Scientist: The target is a DUF2188 domain-containing protein from an unclassified Dyella.

Target sequence: MLIIDIPFAPDRGAHWTIAIGRERRRSFASRQDAIQFAADEAERIQRIENRSVVINIEGADGLWRPFRTSLESIT

Starting nanobody, numbered sequentially: QVQLQESGGGLVQAGGSLRLSCAASGGDFGPSLMAWFRQAPGKAREFAAGINVIDGITDYEDSVKGRFTISRDNAKNTMYLQMNSLKPEDTAVYYCAARVKLRLRVLRTESGYDYWGKGTQVTVSS

The predicted pose of the binder on its target:
Amino acid sequence: MLIIDIPFAPDRGAHWTIAIGRERRRSFASRQDAIQFAADEAERIQRIENRSVVINIEGADGLWRPFRTSLESIT
Amino acid sequence: QVQLQESGGGLVQAGGSLRLSCAASGGDFGPSLMAWFRQAPGKAREFAAGINVIDGITDYEDSVKGRFTISRDNAKNTMYLQMNSLKPEDTAVYYCAARVKLRLRVLRTESGYDYWGKGTQVTVSS
């Protein structure tokens, strides 16, 4: 299972940097762009690599909530 | 898997107000979008209001703008629809709908939502 964390506040450079696994990092000028990229990438990883991805997002209230990008399939 | 339970429906006179509630339970993950749809007698079910859980962005069908307000209490996993200045045309079964798959933009189509409540009847008398 792969976990992508997206904080509420940007880093010191006013960017949102997300880690995808241990070796990939991406930076975004907005939190919305980071979230959208994480959602698109998670769908690709799950479809192509058959790996589960959870996106943890910190809200304005400081609480981290998990999201996913695919439903549990009907097969 | 998410279960949705609506409450707050009933009979109200035109010009009155009702507040609908939708409690979400079950599943390992909360929804990213929640919405209210409504179905008037003899008509297709249509979008009324929706909210992005992540950023709180809302969207409304034109006929309810300014009269209906959607909101959410994240601590209780409950969405609300405050309906003011009700008209007989608002008479319908109101359905809570949820999308778990991560999405930022509110969707106005039924196909955007994967879990549905059983509906609650709202009747507005003349």
């Amino acid at each position: 299972m792969l976990i992508i964390d997206i904080p509420f506040a940007p880093d010191r450079g006013a960017h949102w940097t997300i880690a995808i696994g241990r070796e990939r990092r991406r930076s975004f000028a907005s939190r919305q762009d980071a979230i959208q990229f994480a959602a698109d990438e998670a769908e690709r990883i799950q479809r192509i690599e058959n790996r589960s991805v959870v996106i943890n997002i910190e809200g304005a209230d400081g609480l981290w909530r998990p999201f996913r990008t695919s439903l549990e399939s009907i097969t | 898997q998410v279960q949705l339970q609506e409450s707050g429906g009933g009979l109200v006179q035109a010009g009155g107000s009702l507040r609908l509630s939708c409690a979400a339970s079950g599943g390992d993950f909360g929804p990213s979008l929640m919405a209210w749809f409504r179905q008037a007698p003899g008509k297709a079910r249509e979008f009324a209001a929706g909210i992005n859980v992540i950023d709180g962005i809302t969207d409304y069908e034109d006929s309810v703008k300014g009269r209906f307000t959607i909101s959410r209490d994240n601590a209780k996993n409950t969405m609300y629809l405050q309906m003011n200045s009700l008209k007989p045309e608002d008479t319908a079964v109101y359905y809570c709908a949820a999308r778990v798959k991560l999405r930022l933009r509110v969707l106005r189509t039924e196909s955007g939502y994967d879990y549905w409540g059983k509906g609650t009847q709202v009747t507005v008398s003349s």

Every structure and binding effect here comes from computation, not experiment.

Is the F29->D/S32->D/V100->T/L104->A variant an improvement over the starting nanobody?

Colleague: No, it's predicted to be a large step backward. Originally, the binder's F29 rests against target V54, P66, F67 and R68, its S32 against F67, its V100 against R68, and its L104 against Q32 and I35. The variant has no reliable pose. Adding charges beside a largely nonpolar patch while trimming a leucine is plausibly costly.

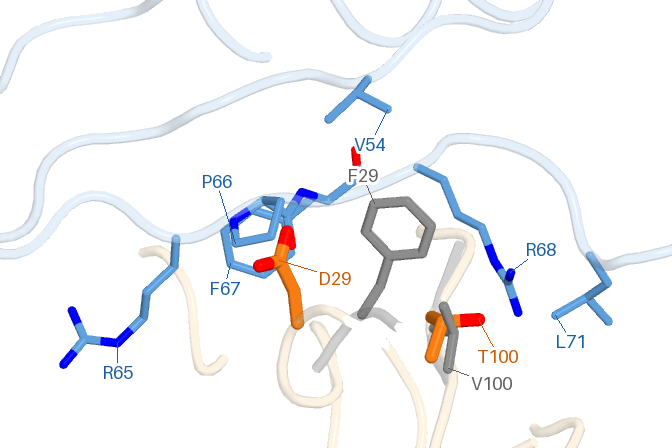
F29->D/V100->T overlaid on the earlier pose near target P66, F67 and R68, with old side chains gray, new ones orange and target residues blue. Throughout, dashed lines are the polar contacts of just the one model drawn; only those that persist from model to model count as bonds in the text.

Scientist: Assess whether F29->A/L102->E damages binding.

Colleague: It does; predicted binding suffers badly. The binder's L102, in CDR3, nestles among target I35, A39, I55, I57 and F67, with a backbone hydrogen bond to R68. Glutamate would bring charge into that greasy pocket, while alanine removes F29's ring. Either could explain why no convincing complex emerges.

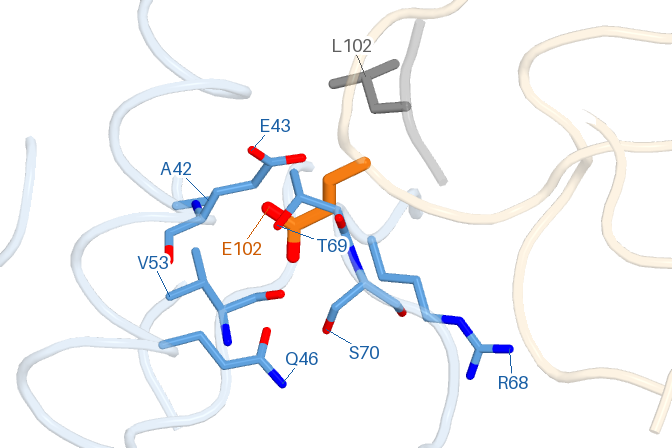
L102->E overlaid on the earlier pose, with target E43, R68 and T69.

Scientist: Is binding gained or reduced with L102->M/L104->G?

Colleague: Sharply reduced in the prediction, with no dependable pose. Methionine is hydrophobic, but lacks leucine's branched shape for the pocket. Glycine removes the side chain lying against the target's helix at Q32 and I35, and may loosen CDR3.

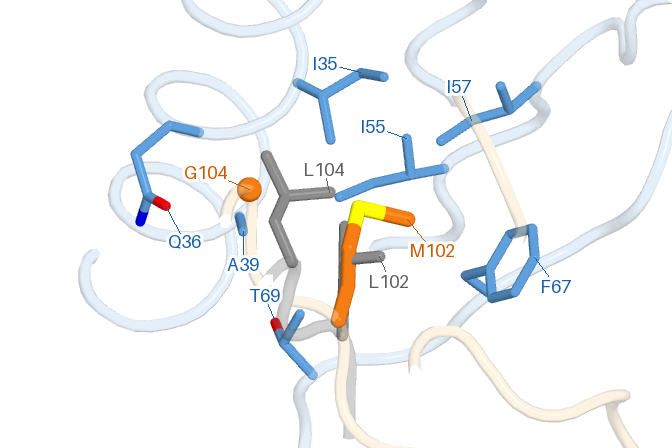
L102->M/L104->G, with target I35, A39 and F67.

Scientist: Rate F29->L/K101->R/L102->A/Y115->V as positive, negative or null for affinity.

Colleague: Strongly negative, most likely, and the binder's placement becomes uncertain. Its K101 lay along target T69 and S70, while its Y115 had no consistent contact. Alanine at 102 would leave the pocket largely empty, which makes it my suspect.

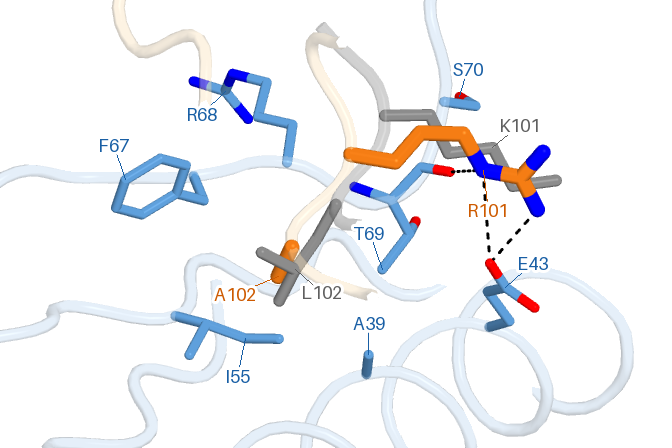
L102->A/K101->R, with target A39, F67 and T69.

Scientist: Is F29->L/K101->R bad news for binding?

Colleague: No, it's predicted to be very good news, and becomes the running best. The binder's L29, in CDR1, keeps target P66 and R68 but gives up V54 and F67. Its longer R101 reaches L71 as well as T69 and S70. Either swap could drive the gain. The previous step included both, so its failure points to L102->A, Y115->V or the two together.

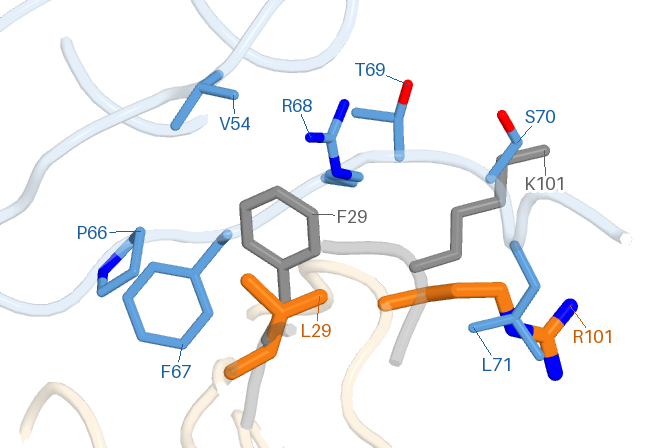
K101->R/F29->L, with target P66, R68, T69, S70 and L71.

Scientist: What's the binding verdict on D55->L/I57->R?

Colleague: Unfavorable: much weaker predicted binding, without a trustworthy pose. In CDR2, the binder's D55 formed a salt bridge with target R31, and its I57 had no lasting contact. Removing that acid and adding a positive charge nearby might be unwelcome in this arrangement.

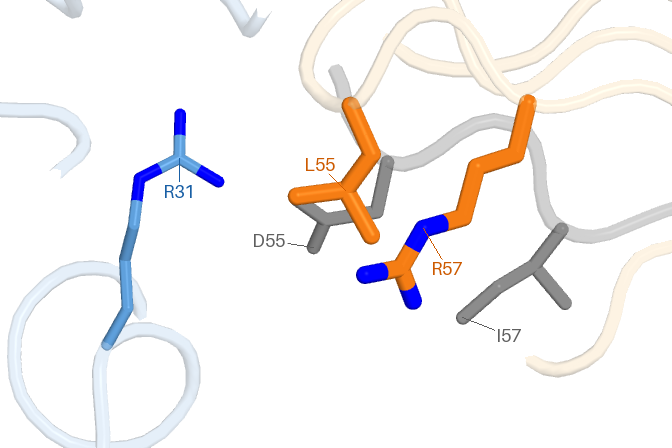
D55->L/I57->R, with target R31.

Scientist: Is L33->Q/V100->T an improvement over the running best?

Colleague: No, it's a big step backward computationally, leaving the pose unresolved. The binder's L33 had no regular target contact, and its V100 only grazed target F67, R68 and L71. Those contacts don't explain the loss; a more polar pair might disturb how the loops are supported.

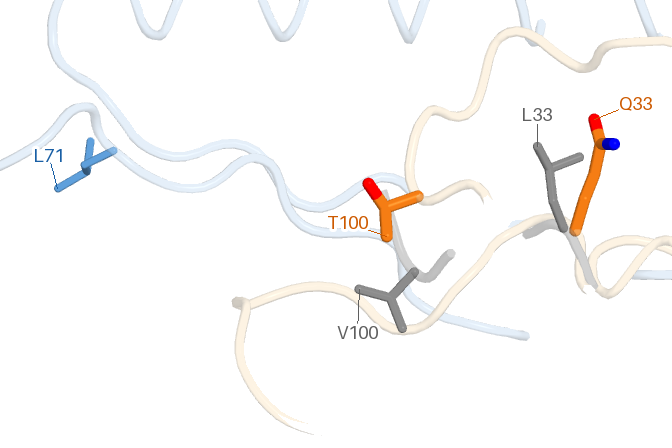
V100->T/L33->Q, with target L71.

Scientist: Assess whether D55->N/L102->M damages binding.

Colleague: It does; modelled binding drops steeply, and no credible pose remains. Neutral asparagine cannot keep the salt bridge to target R31, and methionine again reshapes the pocket residue. L102->M has now failed with different partners, which is suggestive, but doesn't isolate it.

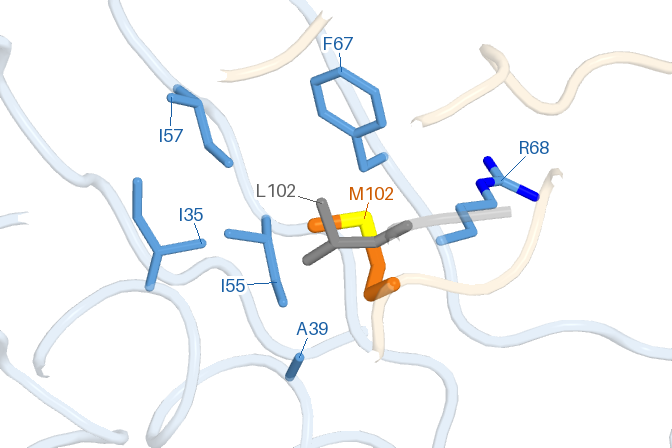
L102->M, with target I35, A39, I55, I57 and F67.

Scientist: Is binding gained or reduced with G30->H/S32->R/D55->G/L104->Q?

Colleague: Greatly reduced, by prediction, with no settled pose. The binder's small G30 and S32 sat beside target F67, where bulky replacements may not fit. The variant also removes the acid facing target R31 and makes the side chain against I35 and Q36 polar. The blame can't be divided.

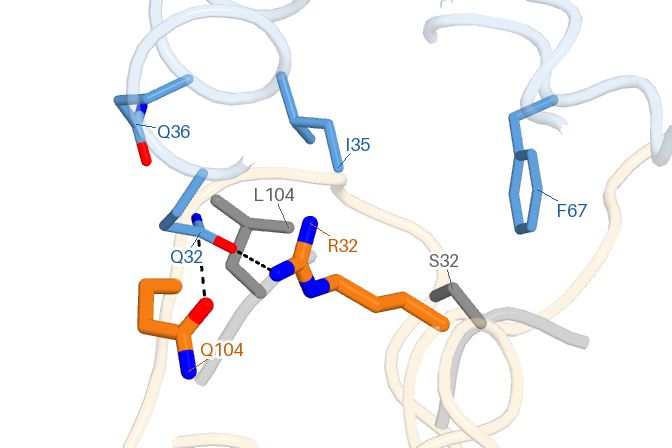
L104->Q/S32->R, with target Q32, I35, Q36 and F67.

Scientist: Rate P31->I/D55->L for affinity.

Colleague: Positive, most likely, and this becomes the running best. The binder's L55 leans on target Q32, replacing the salt bridge to R31, which is therefore dispensable here. Its I31 only brushes target F67, as proline did, but neighboring G30 gains a backbone hydrogen bond with target P66. Removing proline's constraint may let CDR1 settle there.

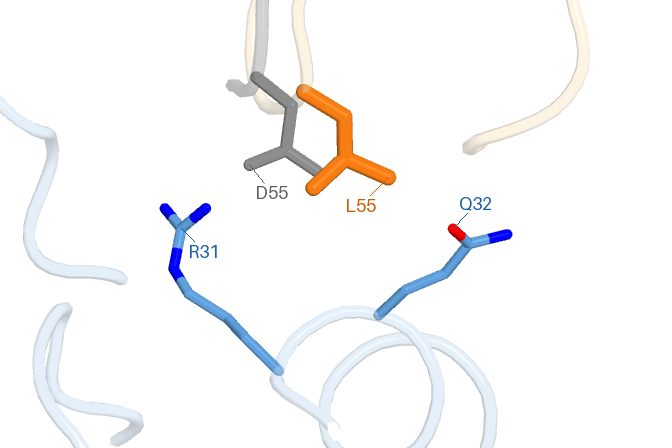
D55->L, with target R31 and Q32.

Scientist: Is D28->E/L29->Y/L55->D/I57->S bad news for binding?

Colleague: Yes, predicted binding weakens. The binder's Y29 adds contact with target F67 and a hydrogen bond to R68, while E28 skims P66 as before. But the restored D55 hardly reaches target Q32 and doesn't recover its salt bridge, and S57 loses isoleucine's faint touch on Q32. The CDR2 losses may outweigh tyrosine's additions.

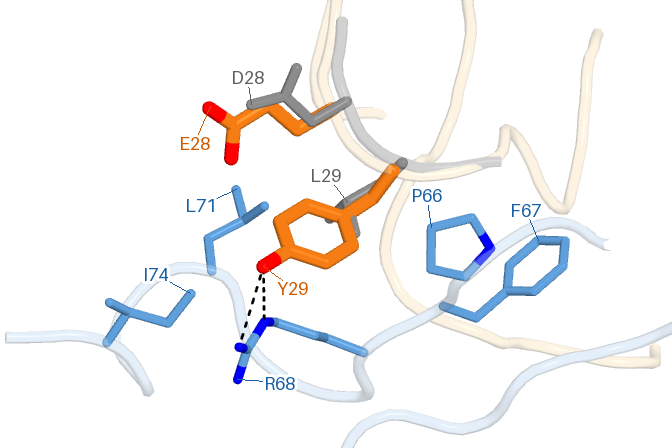
L29->Y/D28->E, with target P66, F67 and R68.

Scientist: What's the verdict on S32->G/L104->V?

Colleague: Unfavorable: far weaker binding is expected. The binder's G32 scarcely meets target F67, which serine sat against. Its shorter V104 keeps target I35 and Q36 but loses Q32. Both swaps shrink side chains, probably loosening the fit, and glycine may also make CDR1 floppier.

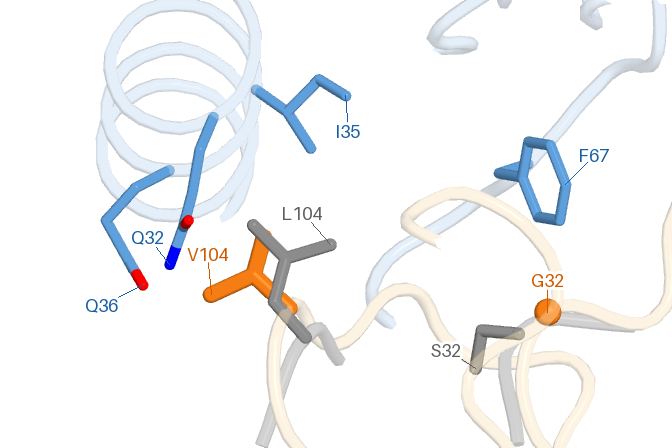
L104->V/S32->G, with target Q32, I35, Q36 and F67.

Scientist: Is L29->I/S32->D an improvement over the running best?

Colleague: No, the prediction is much worse. The binder adopts a different pose, where neither new residue holds a target contact. Position 29 loses target P66 and R68, and position 32 loses F67. Aspartate is costly to bury against an aromatic ring, so it may drive the shift.

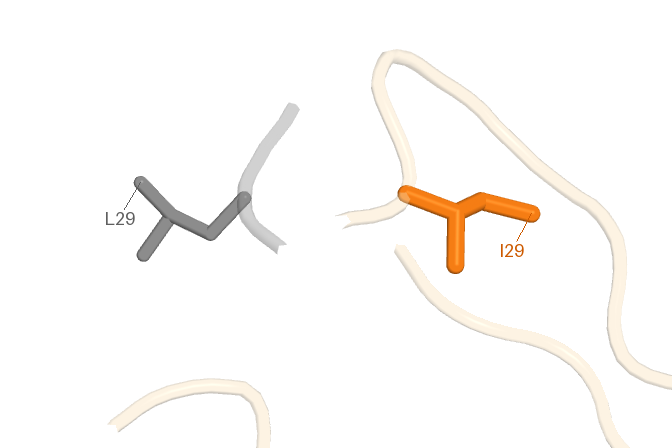
L29->I, with the old binder overlaid on the new pose and no target residue near enough to draw.

Scientist: Assess whether L29->I/I31->V damages binding.

Colleague: It does; predicted binding suffers, though less than in the previous step. The binder's V31 brushes target F67 just as isoleucine did, but I29 now only grazes P66 and R68. Isoleucine branches closer to the backbone than leucine, which may suit this surface less well.

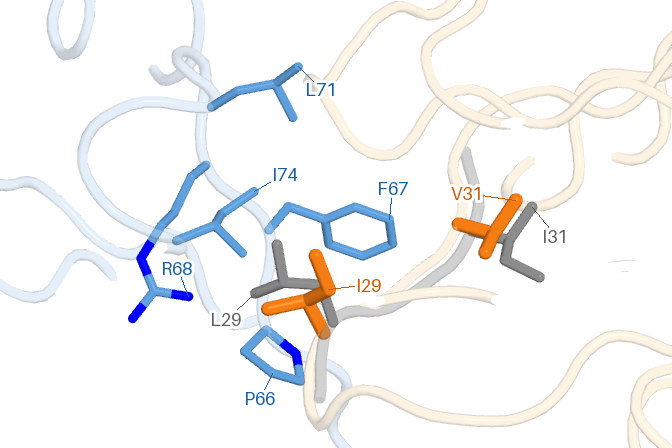
L29->I/I31->V, with target P66, F67 and R68.

Scientist: Is binding gained or reduced with G30->L/R101->Q/L102->I/L104->M?

Colleague: Heavily reduced in the model, which finds no reliable arrangement. Leucine could crowd the binder's backbone bond from position 30 to target P66. Glutamine shortens the side chain along target T69, S70 and L71, and both CDR3 leucines change shape. Keeping 102 and 104 hydrophobic isn't enough in this combination.

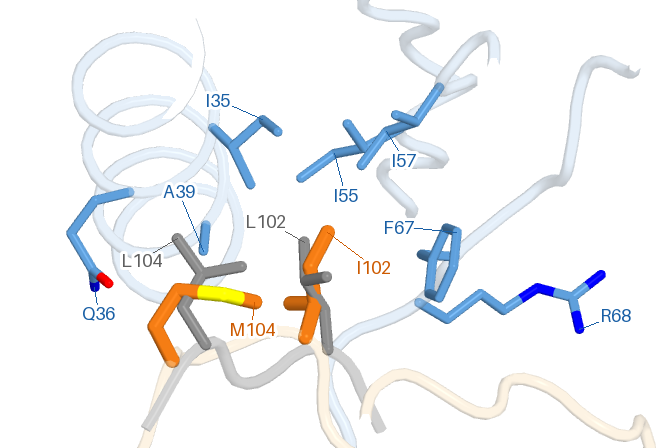
L102->I/L104->M, with target I35, Q36, A39 and F67.

Scientist: Rate V53->T/I57->R/V100->T/R101->K for affinity.

Colleague: Positive, most likely, giving a new running best. The binder's R57 hydrogen-bonds to target Q32, where isoleucine made only glancing contact, while T53 stays off the target, as valine did. Its T100 leaves target L71 and skims F67 and R68, and K101 lies against R68 and S70 instead of spanning T69 to L71.

CDR3 also engages the target's tail. The binder's R99 and R103 form salt bridges with E72, its L102 trades A39 for I74, and its L104 leaves Q36 and now lies against I74 and T75. That could explain the gain, though no single swap earns the credit. I57->R and V100->T both appeared in earlier losers, so context seems to matter.

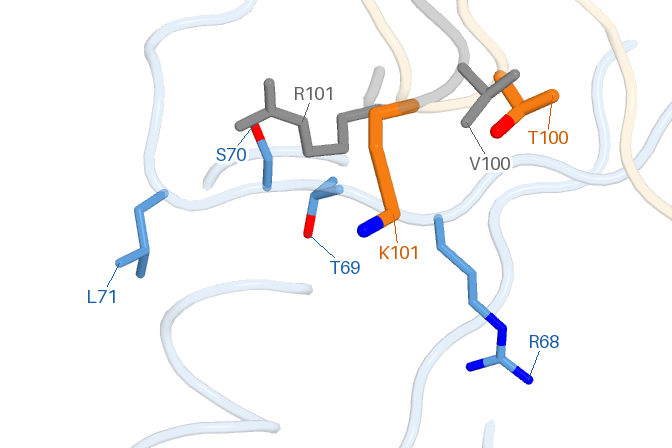
R101->K/V100->T, with target R68, T69, S70 and L71.

Scientist: Is R57->K/L104->K bad news for binding?

Colleague: Yes, very bad news in the prediction. The binder's K57 loses the hydrogen bond to target Q32. Its L104 lay against target I35, I74 and T75, with a backbone bond to I74, whereas K104 merely brushes Q32 and Q36. The salt bridges to target E72 disappear too, suggesting that the hydrophobic leucine helps hold the tail in place.

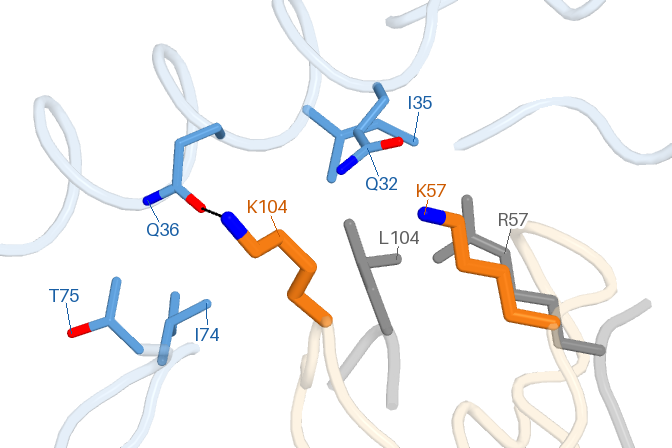
L104->K/R57->K, with target Q32, I35, I74 and T75.

Scientist: What's the verdict on K101->N/R105->T?

Colleague: Unfavorable: much weaker computed binding. The binder's N101 meets target T69 instead of R68 and S70. Its R105 rested on target T75 and hydrogen-bonded to its backbone, but threonine makes no stable contact. The binder's R103 loses its bonds to E72 and S73, and L102 leaves I74 for target A39, I55 and I57. Regaining those pocket contacts apparently can't offset losing hold of the tail.

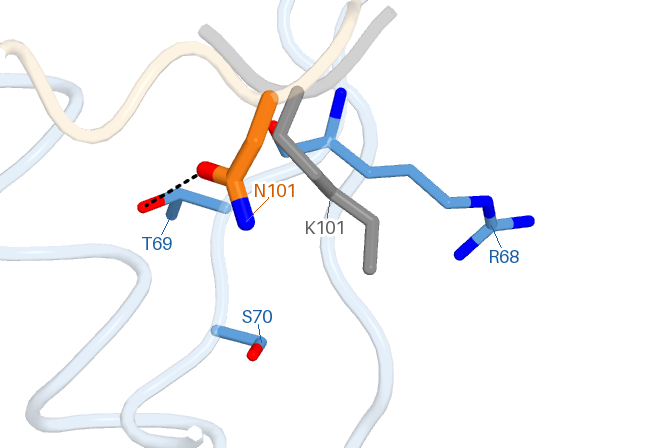
K101->N, with target R68, T69 and S70.

Scientist: Is R103->Y/R105->Y an improvement over the running best?

Colleague: No, it's predicted to be a major step backward. The binder's R103 paired with target E72, lay against I74 and hydrogen-bonded to the backbone of S73 and T75. Y103 just grazes S70, Y105 loses T75, and the binder's R99 also lets go of E72. Tyrosine offers bulk but no positive charge, which the acidic tail seems to favor.

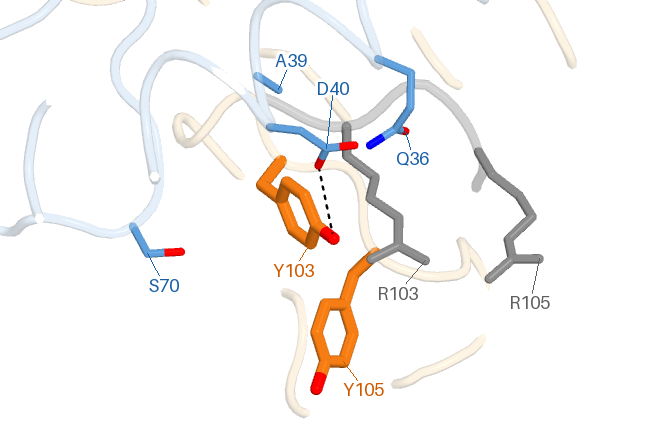
R103->Y/R105->Y, with the old binder overlaid on the new pose near target Q36, A39, D40 and S70.

Scientist: Which design comes out best overall?

Colleague: The one carrying F29->L/P31->I/V53->T/D55->L/I57->R/V100->T, with position 101 back to lysine. It's predicted to bind far better than the start, with a confidently modelled interface.

Final sequence: QVQLQESGGGLVQAGGSLRLSCAASGGDLGISLMAWFRQAPGKAREFAAGINTILGRTDYEDSVKGRFTISRDNAKNTMYLQMNSLKPEDTAVYYCAARTKLRLRVLRTESGYDYWGKGTQVTVSS

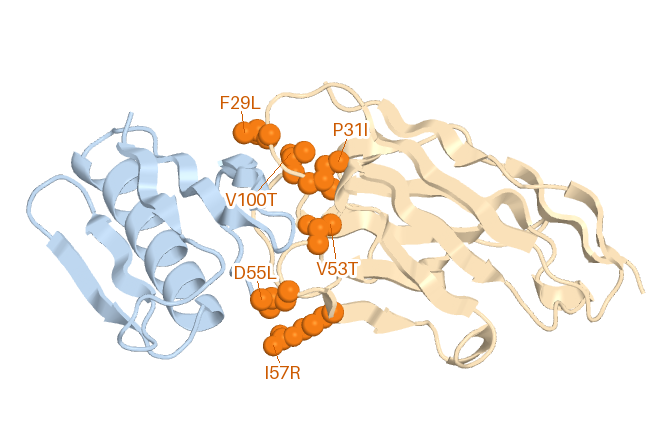
The final complex, with the target pale blue, the binder pale orange and side chains that differ from the start as orange spheres.

Scientist: So what does this target want from a binder?

Colleague: The predictions favor a CDR3 with leucines at 102 and 104 covering target I35, F67 and I74, and backbone bonds to R68 and I74. Around them, they favor long, positive side chains: arginines at 99 and 103 for target E72, arginine at 105 for T75, and lysine or arginine at 101 along S70.

In CDR1, they favor leucine at 29 against target P66 and R68, glycine at 30 bonding to P66's backbone, and serine at 32 beside F67. In CDR2, the binder's I54 covers target I57 and F67, while its L55 and R57 engage Q32.

They argue against shrinking, reshaping or charging the CDR3 leucines, replacing the tail-binding arginines, or putting charge or bulk beside target F67 at binder position 32. Since the swaps all come in groups, each preference remains an inference.